# Substitutions in a minibinder against a cyclic nucleotide-binding domain-containing protein

A loop phenylalanine beside a long, leucine-rich helix marks the binding site on the target, a cyclic nucleotide-binding domain-containing protein from Pseudomonadota. A 70-residue minibinder lays two helices along this surface. All structures and binding changes here are computed predictions, not measurements.

Target sequence: MDLSKEGKMNELDAIQASLASFTKRLDEVSNDRFNELRKCSFFDPIPSEWLKPVAEHSQIRTFSAGDRLTEEGDDMDAFYVILFGTATVYYSKKVVGTIRSGECIGEGMFFANENISRSATVIADGQLISAEIRKSGIDMLSGEAKAYMDKALLLALFKKLQGANRKIEELLR

Starting binder sequence: MSKKKEEKAKKEAEALRVKLKELKKLIEELAKRIAKSGSKISKELMEIVDELKEMNKPQLEELEEIMKEI

Folding the sequences together gives this model.
Amino acid sequence: MDLSKEGKMNELDAIQASLASFTKRLDEVSNDRFNELRKCSFFDPIPSEWLKPVAEHSQIRTFSAGDRLTEEGDDMDAFYVILFGTATVYYSKKVVGTIRSGECIGEGMFFANENISRSATVIADGQLISAEIRKSGIDMLSGEAKAYMDKALLLALFKKLQGANRKIEELLR
Amino acid sequence: MSKKKEEKAKKEAEALRVKLKELKKLIEELAKRIAKSGSKISKELMEIVDELKEMNKPQLEELEEIMKEI
Repeated sequence: MDLSKEGKMNELDAIQASLASFTKRLDEVSNDRFNELRKCSFFDPIPSEWLKPVAEHSQIRTFSAGDRLTEEGDDMDAFYVILFGTATVYYSKKVVGTIRSGECIGEGMFFANENISRSATVIADGQLISAEIRKSGIDMLSGEAKAYMDKALLLALFKKLQGANRKIEELLR
Repeated sequence: MSKKKEEKAKKEAEALRVKLKELKKLIEELAKRIAKSGSKISKELMEIVDELKEMNKPQLEELEEIMKEI
């Protein structure tokens, strides 16, 4: 076997260049996820330093009209934050509300110690983009990143309770 | 008094009651996690939890009364 040193060095250089290009592409995707989350009001309470690991453990999902984000009865293994679009929420096949950008679905999986099922079916109204954060991704966050996610969740729950109050007032009028 | 109107109000009240109960359960579970946390912001989070626990109590009680009458 006679491999020239120049040929061998050229092959190694090509492999290294390919790895560098791949690594750059991975960094660009991670920065894009961070930027998309940073734009979303759900994440406003999270300082950028702690939002970066959240973004690293999240996945951007896209949906078309009629696609199901969740289905009633399925295992709750992921948390969703709507980045763009709207979805309709069904409980026992009845419409109970809508979810818009900045709002979340499946927040119960953050603190359940046991298997919990989805209580509702959530269907995209049209084009919809969400951040998907799986339980395994949450488990990888540091204690401070989790605490800031808890803050974001508490503030999101506050808005949901305010919305519920308004609907009750409308019902009683 | 229309039966259709009364049945629609029943369905809306039940949906709101279920949603409120679900949200309140989530707050209780999150409070347990925060109470065990050693994070720097745990005190701030517990203050928010305390506020959330008091939200909607009168509204939930009113919904329960409506559901009894219907």

The phenylalanine is target Phe111, and the neighbouring helical surface runs from Glu144 to Leu172. Substitutions are always in the binder, and residues numbered above 70 belong to the target. Each design is built on and compared with the template, the best binder so far.

## A15S and L63M

The A15S/L63M design is predicted to be a far weaker binder than the starting template. Ala15 in helix 1 has no stable target contact, while Leu63 in helix 2 rests against Ile168. The design cannot be placed reliably on the target, and neither substitution can be singled out.

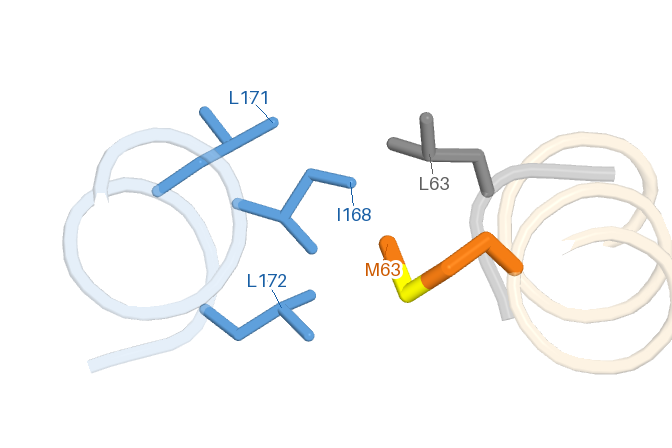
L63M overlaid on the earlier pose near Ile168, Leu171 and Leu172, with the old side chain gray, the new one orange and target residues blue. Dashes in these pictures mark polar contacts in a single prediction; a bond that most other predictions lack is treated as absent in the text.

## R33K

R33K is expected to leave the binder holding the target more tightly. In helix 1, Arg33 lies against Phe110, hydrogen-bonds to its backbone and forms a salt bridge with Asp150. Lysine keeps the positive charge but meets Phe111 instead. Elsewhere, Ile48 gains Leu155 and Leu52 gains Leu157, while Asn56 loses its hydrogen bonds to the target. Better nonpolar packing may outweigh the polar losses. R33K enters the template.

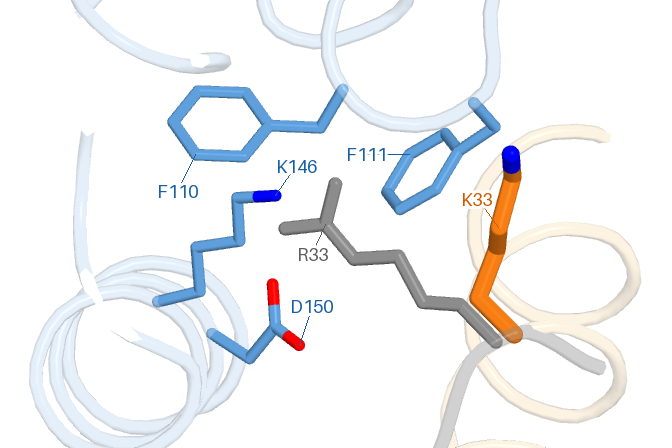
R33K with target Phe110, Phe111, Lys146 and Asp150.

## E51K and Q59N

Built from the new template, the E51K/Q59N design is by far the weaker binder in the prediction. In helix 2, Glu51 only grazes Phe158, and lysine finds no lasting partner. Gln59 hydrogen-bonds to Asn165 and the Leu161 backbone and touches Ile168, whereas asparagine merely brushes Asn165. Position 59 is the likelier cause, though this pair cannot establish that.

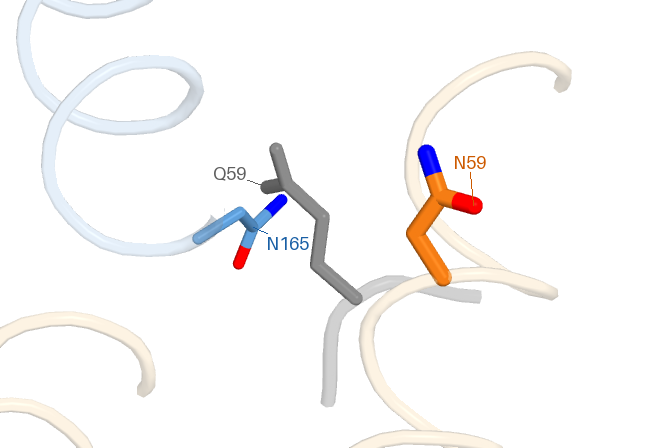
Q59N near target Asn165, with the old binder overlaid on the new pose.

## L52N

With L52N, predicted affinity goes sharply down. Leu52 in helix 2 sits among Leu154, Leu157, Phe158 and Leu161, and asparagine retains only Phe158. A polar amide is probably a poor match for this hydrophobic patch.

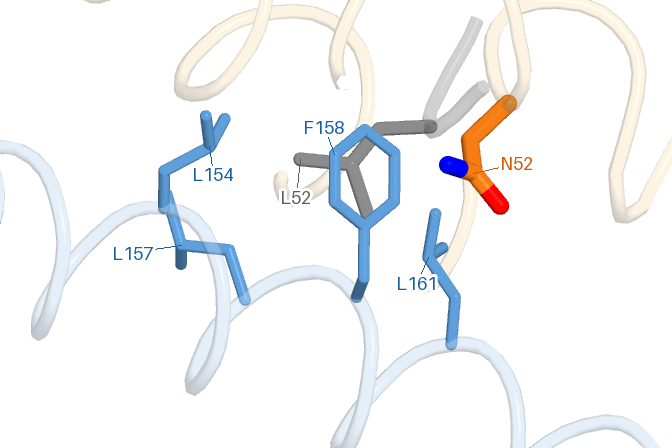
L52N with target Leu154, Leu157, Phe158 and Leu161.

## Q59N

The Q59N design is computed to be a much weaker binder than the template. Asparagine keeps the Asn165 hydrogen bond and the Ile168 contact but loses the bond to the Leu161 backbone. Glutamine is longer by a methylene group, and that reach appears to matter. Q59N is thus damaging even without E51K.

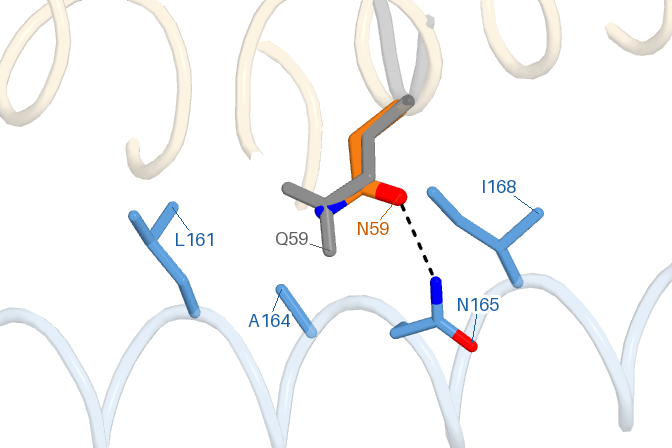
Q59N with target Leu161, Ala164, Asn165 and Ile168.

## E44Y

E44Y is predicted to leave the binder attached far less tightly. Glu44, early in helix 2, forms a salt bridge with Lys151, which neutral tyrosine cannot replace. Lost charge pairing or added bulk may be responsible, but no dependable pose emerges to distinguish them.

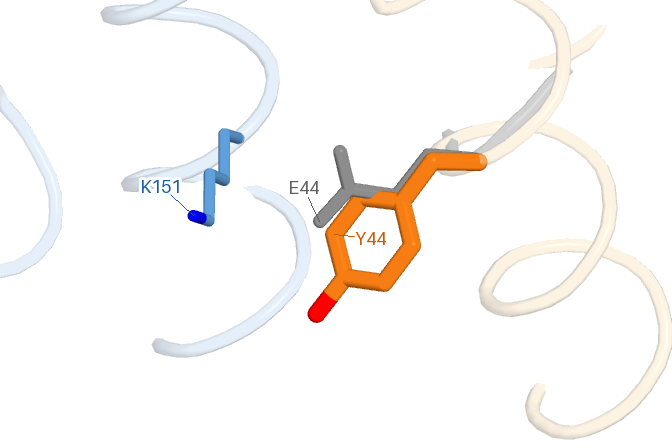
E44Y with target Lys151.

## L26Q and Q59N

Set against the template, the L26Q/Q59N design is modelled as much the weaker binder. Leu26 in helix 1 touches Glu107, Phe111 and Leu157, and glutamine gives up Leu157. Asn59 keeps Ile168 but makes none of the hydrogen bonds of Gln59. Because Q59N alone causes a large drop, the effect of L26Q is unresolved here.

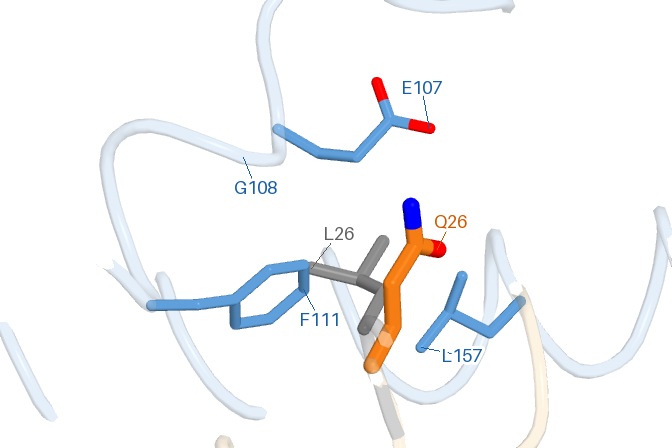
L26Q with target Glu107, Gly108, Phe111 and Leu157.

## L30F and L52I

For L30F with L52I, computed affinity falls steeply. Leu30 in helix 1 fits against Phe111, Leu153 and Leu154, and Leu52 fills the adjoining patch. Both replacements remain hydrophobic, which suggests a problem of shape, from the larger ring, the β-branched isoleucine or both. The new contacts cannot be assigned reliably.

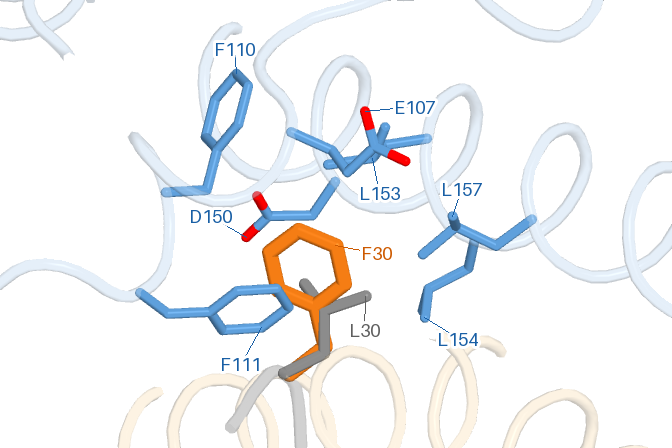
L30F with target residues including Phe111, Leu153 and Leu154.

## E44L and I48R

The E44L/I48R design is predicted to bind far more weakly than the template. Leucine removes the charge that pairs Glu44 with Lys151. Arginine puts a positive charge near that lysine, where Ile48 of helix 2 lies against Leu154 and Leu155. Either change could be harmful, and the bound arrangement is uncertain.

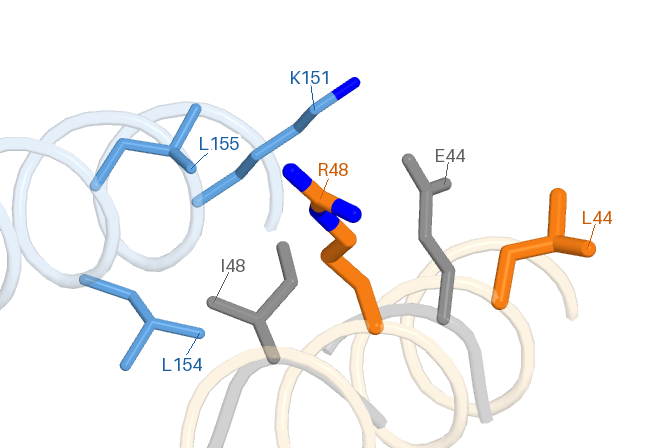
I48R and E44L with target Lys151, Leu154 and Leu155.

## A13Y and L52Y

Together, A13Y and L52Y are expected to loosen binding greatly. Ala13 in helix 1 only skims Leu171, whereas Leu52 is surrounded by nonpolar target side chains. Tyrosine may be too large or polar for the latter site, but the design has no trustworthy pose and A13Y may contribute.

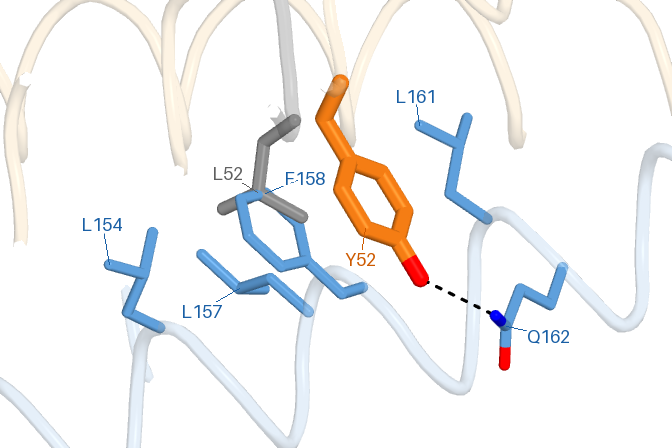
L52Y with target Leu154, Leu157, Phe158, Leu161 and Gln162.

## L20E and E62D

The L20E/E62D design, made from the same template, is the weaker predicted binder by a wide margin. Leu20 in helix 1 rests on Ala164, while glutamate meets Leu161 and hydrogen-bonds to Asn165. In helix 2, shortening Glu62 to aspartate removes its Ile168 contact. Partly burying a charge at position 20 may cost more than the new bond returns, although the substitutions are not separated.

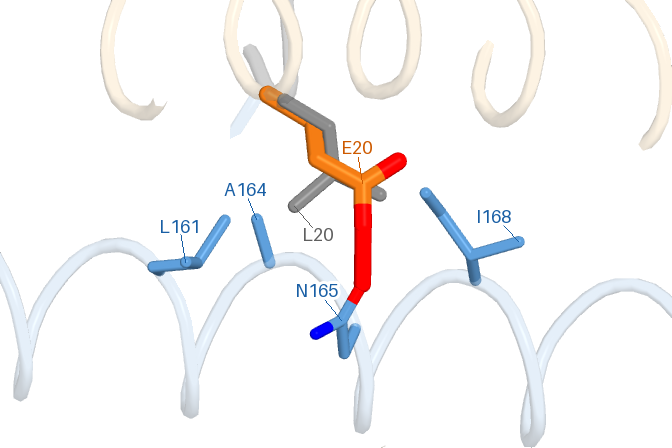
L20E with target Leu161, Ala164, Asn165 and Ile168.

## E12Q and L45K

With E12Q and L45K, modelled affinity is down heavily. Glu12 in helix 1 makes only marginal contact with Leu171. Leu45 in helix 2 nestles against Ala147, Lys151 and Leu154, so lysine there would bring like charges together on a largely nonpolar surface. This is a plausible cause, but no reliable complex is available to support it.

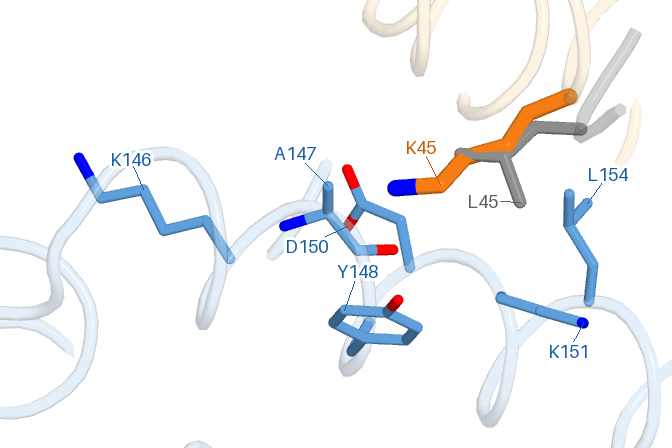
L45K with target residues including Ala147, Lys151 and Leu154.

## L23Y and E62I

The L23Y/E62I design is predicted to be a stronger binder than the template. Tyr23 in helix 1 keeps the leucine's contacts with Lys160 and Leu161 and extends to Leu157. Glu62 rests against Ile168, whereas isoleucine only lightly touches Ile168 and Leu172. Broader coverage by the ring could help, as could removing a charge beside nonpolar residues. Both substitutions join R33K in the template.

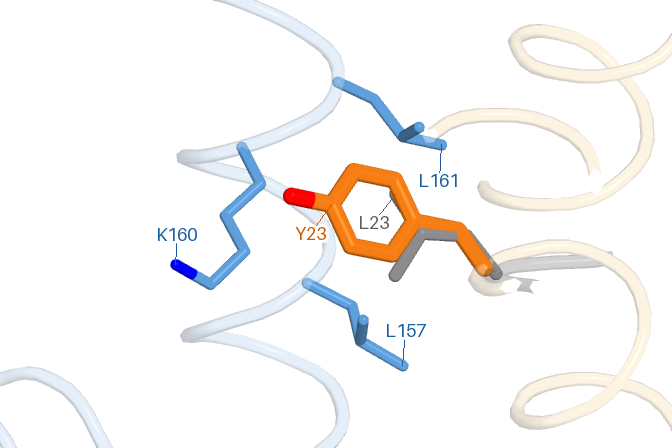
L23Y with target Leu157, Lys160 and Leu161.

## E29A

E29A is expected to leave binding about as tight as before. Glu29 in helix 1 leans on Phe111, and alanine does the same, suggesting that the carboxylate adds little in this template. The substitution is not kept.

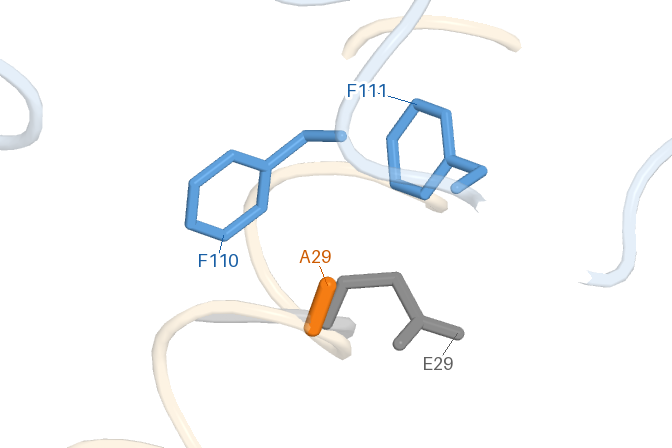
E29A with target Phe110 and Phe111.

## L26Q and L52N

Compared with its template, the L26Q/L52N design is computed to be much the weaker binder. Gln26 keeps Phe111 and Leu157 but loses Glu107. Asn52 again holds only Phe158, giving up the surrounding leucines. Given its earlier result, L52N could account for the drop by itself.

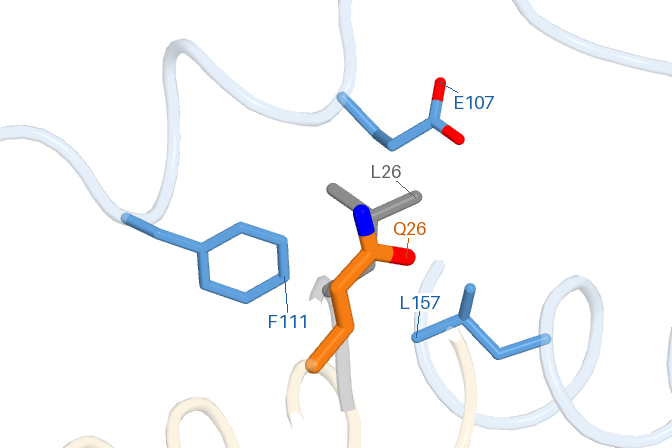
L26Q with target Glu107, Phe111 and Leu157.

## L52N on the current template

With L52N alone, predicted affinity again drops sharply. Contacts with Leu154, Leu157 and Leu161 disappear, leaving Phe158, and Lys40 in the binder's loop loses its backbone hydrogen bond to Glu144. L23Y and E62I apparently do not relieve the need for leucine here.

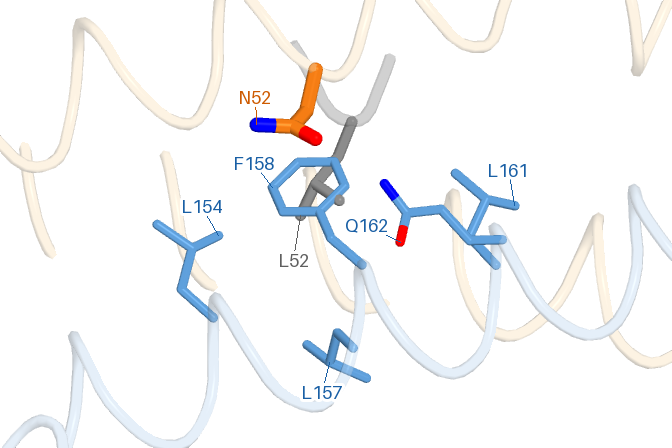
L52N with target Leu154, Leu157, Phe158, Leu161 and Gln162.

## K19D and L26Q

The K19D/L26Q design is modelled as a stronger binder than the template. Lys19 in helix 1 just reaches Val96, and aspartate has no persistent contact. Gln26 preserves the leucine's packing against Glu107, Phe111 and Leu157 and adds a hydrogen bond to Glu107. Nearby, Glu29 gains hydrogen bonds to the Ala112 and Asn113 backbones, although Glu22 approaches the like charge of Glu107.

Glutamine may suit this border between polar and nonpolar surface, with its earlier losses reflecting Q59N and L52N. Its share of the gain cannot be separated from that of K19D, and both are carried forward.

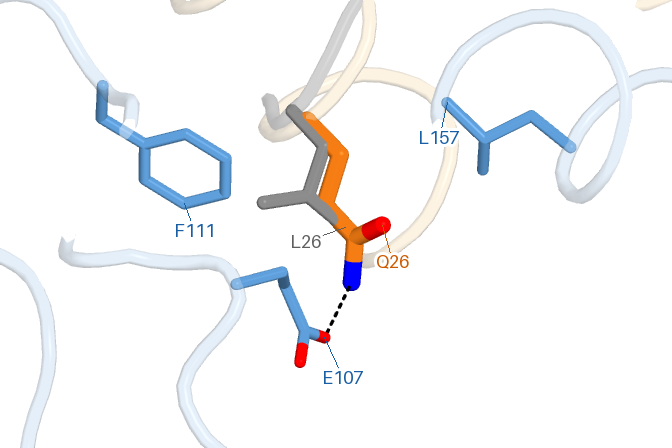
L26Q with target Glu107, Phe111 and Leu157.

## A13W

A13W is predicted to leave the binder holding the target about as tightly. Where alanine scarcely reaches Leu171, tryptophan covers Ile168, Leu171 and Leu172, and Glu12 gains a salt bridge with Lys167. However, Glu29 loses its hydrogen bonds to the target loop, so gains and losses may cancel. The template is unchanged.

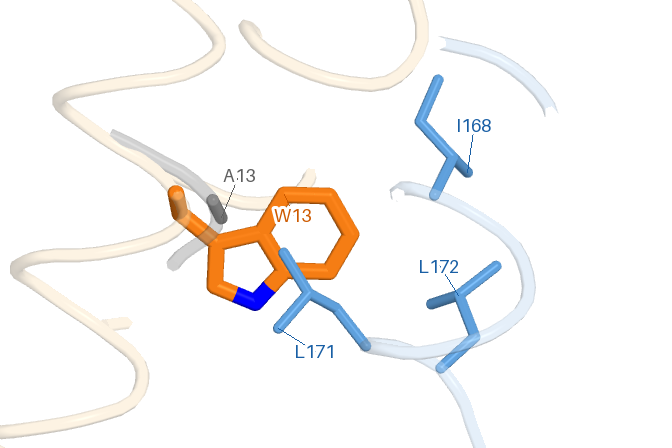
A13W with target Ile168, Leu171 and Leu172.

## The final design and the target's preferences

The best design carries K19D, L23Y, L26Q, R33K and E62I. Its interface is modelled with confidence, and its predicted binding is far stronger than that of the starting binder.

Final binder sequence: MSKKKEEKAKKEAEALRVDLKEYKKQIEELAKKIAKSGSKISKELMEIVDELKEMNKPQLEILEEIMKEI

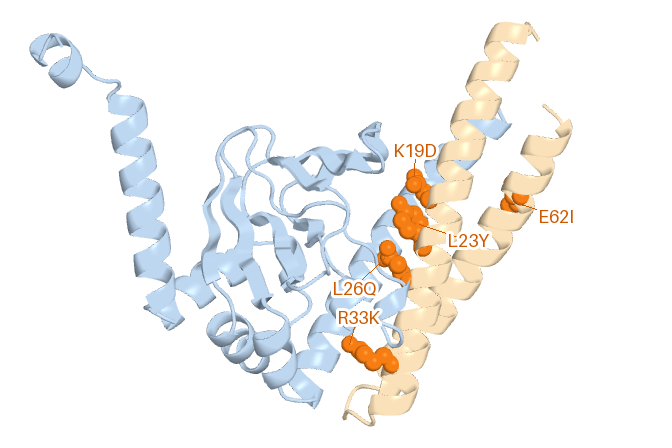
The final complex, with the target pale blue, the binder pale orange and side chains that differ from the start as orange spheres.

The predictions favor a hydrophobic core against target Leu154, Leu157, Phe158 and Leu161. Binder Leu52 has the clearest support, since asparagine there is strongly disfavored in both templates tested. Leu20, Leu30, Leu45 and Ile48 also appear worth keeping, though the evidence comes only from paired substitutions.

Around this core, the predictions favor polar side chains of suitable length and charge: Gln59 for Asn165 and the Leu161 backbone, and Glu44 opposite Lys151. Lysine is preferred to arginine at position 33. In the final complex it makes the same Phe110 and Asp150 interactions that arginine makes at the start, so those contacts do not explain the preference. Tyr23 across Leu157, Lys160 and Leu161 is favored together with Ile62, and Gln26 beside Glu107 together with Asp19.

Alanine at position 29 and tryptophan at 13 make little predicted difference. The changes to avoid, according to the predictions, are shortening Gln59, giving up the Glu44 salt bridge, and introducing polar, charged or bulkier side chains into the core at positions 20, 30, 45, 48 and 52.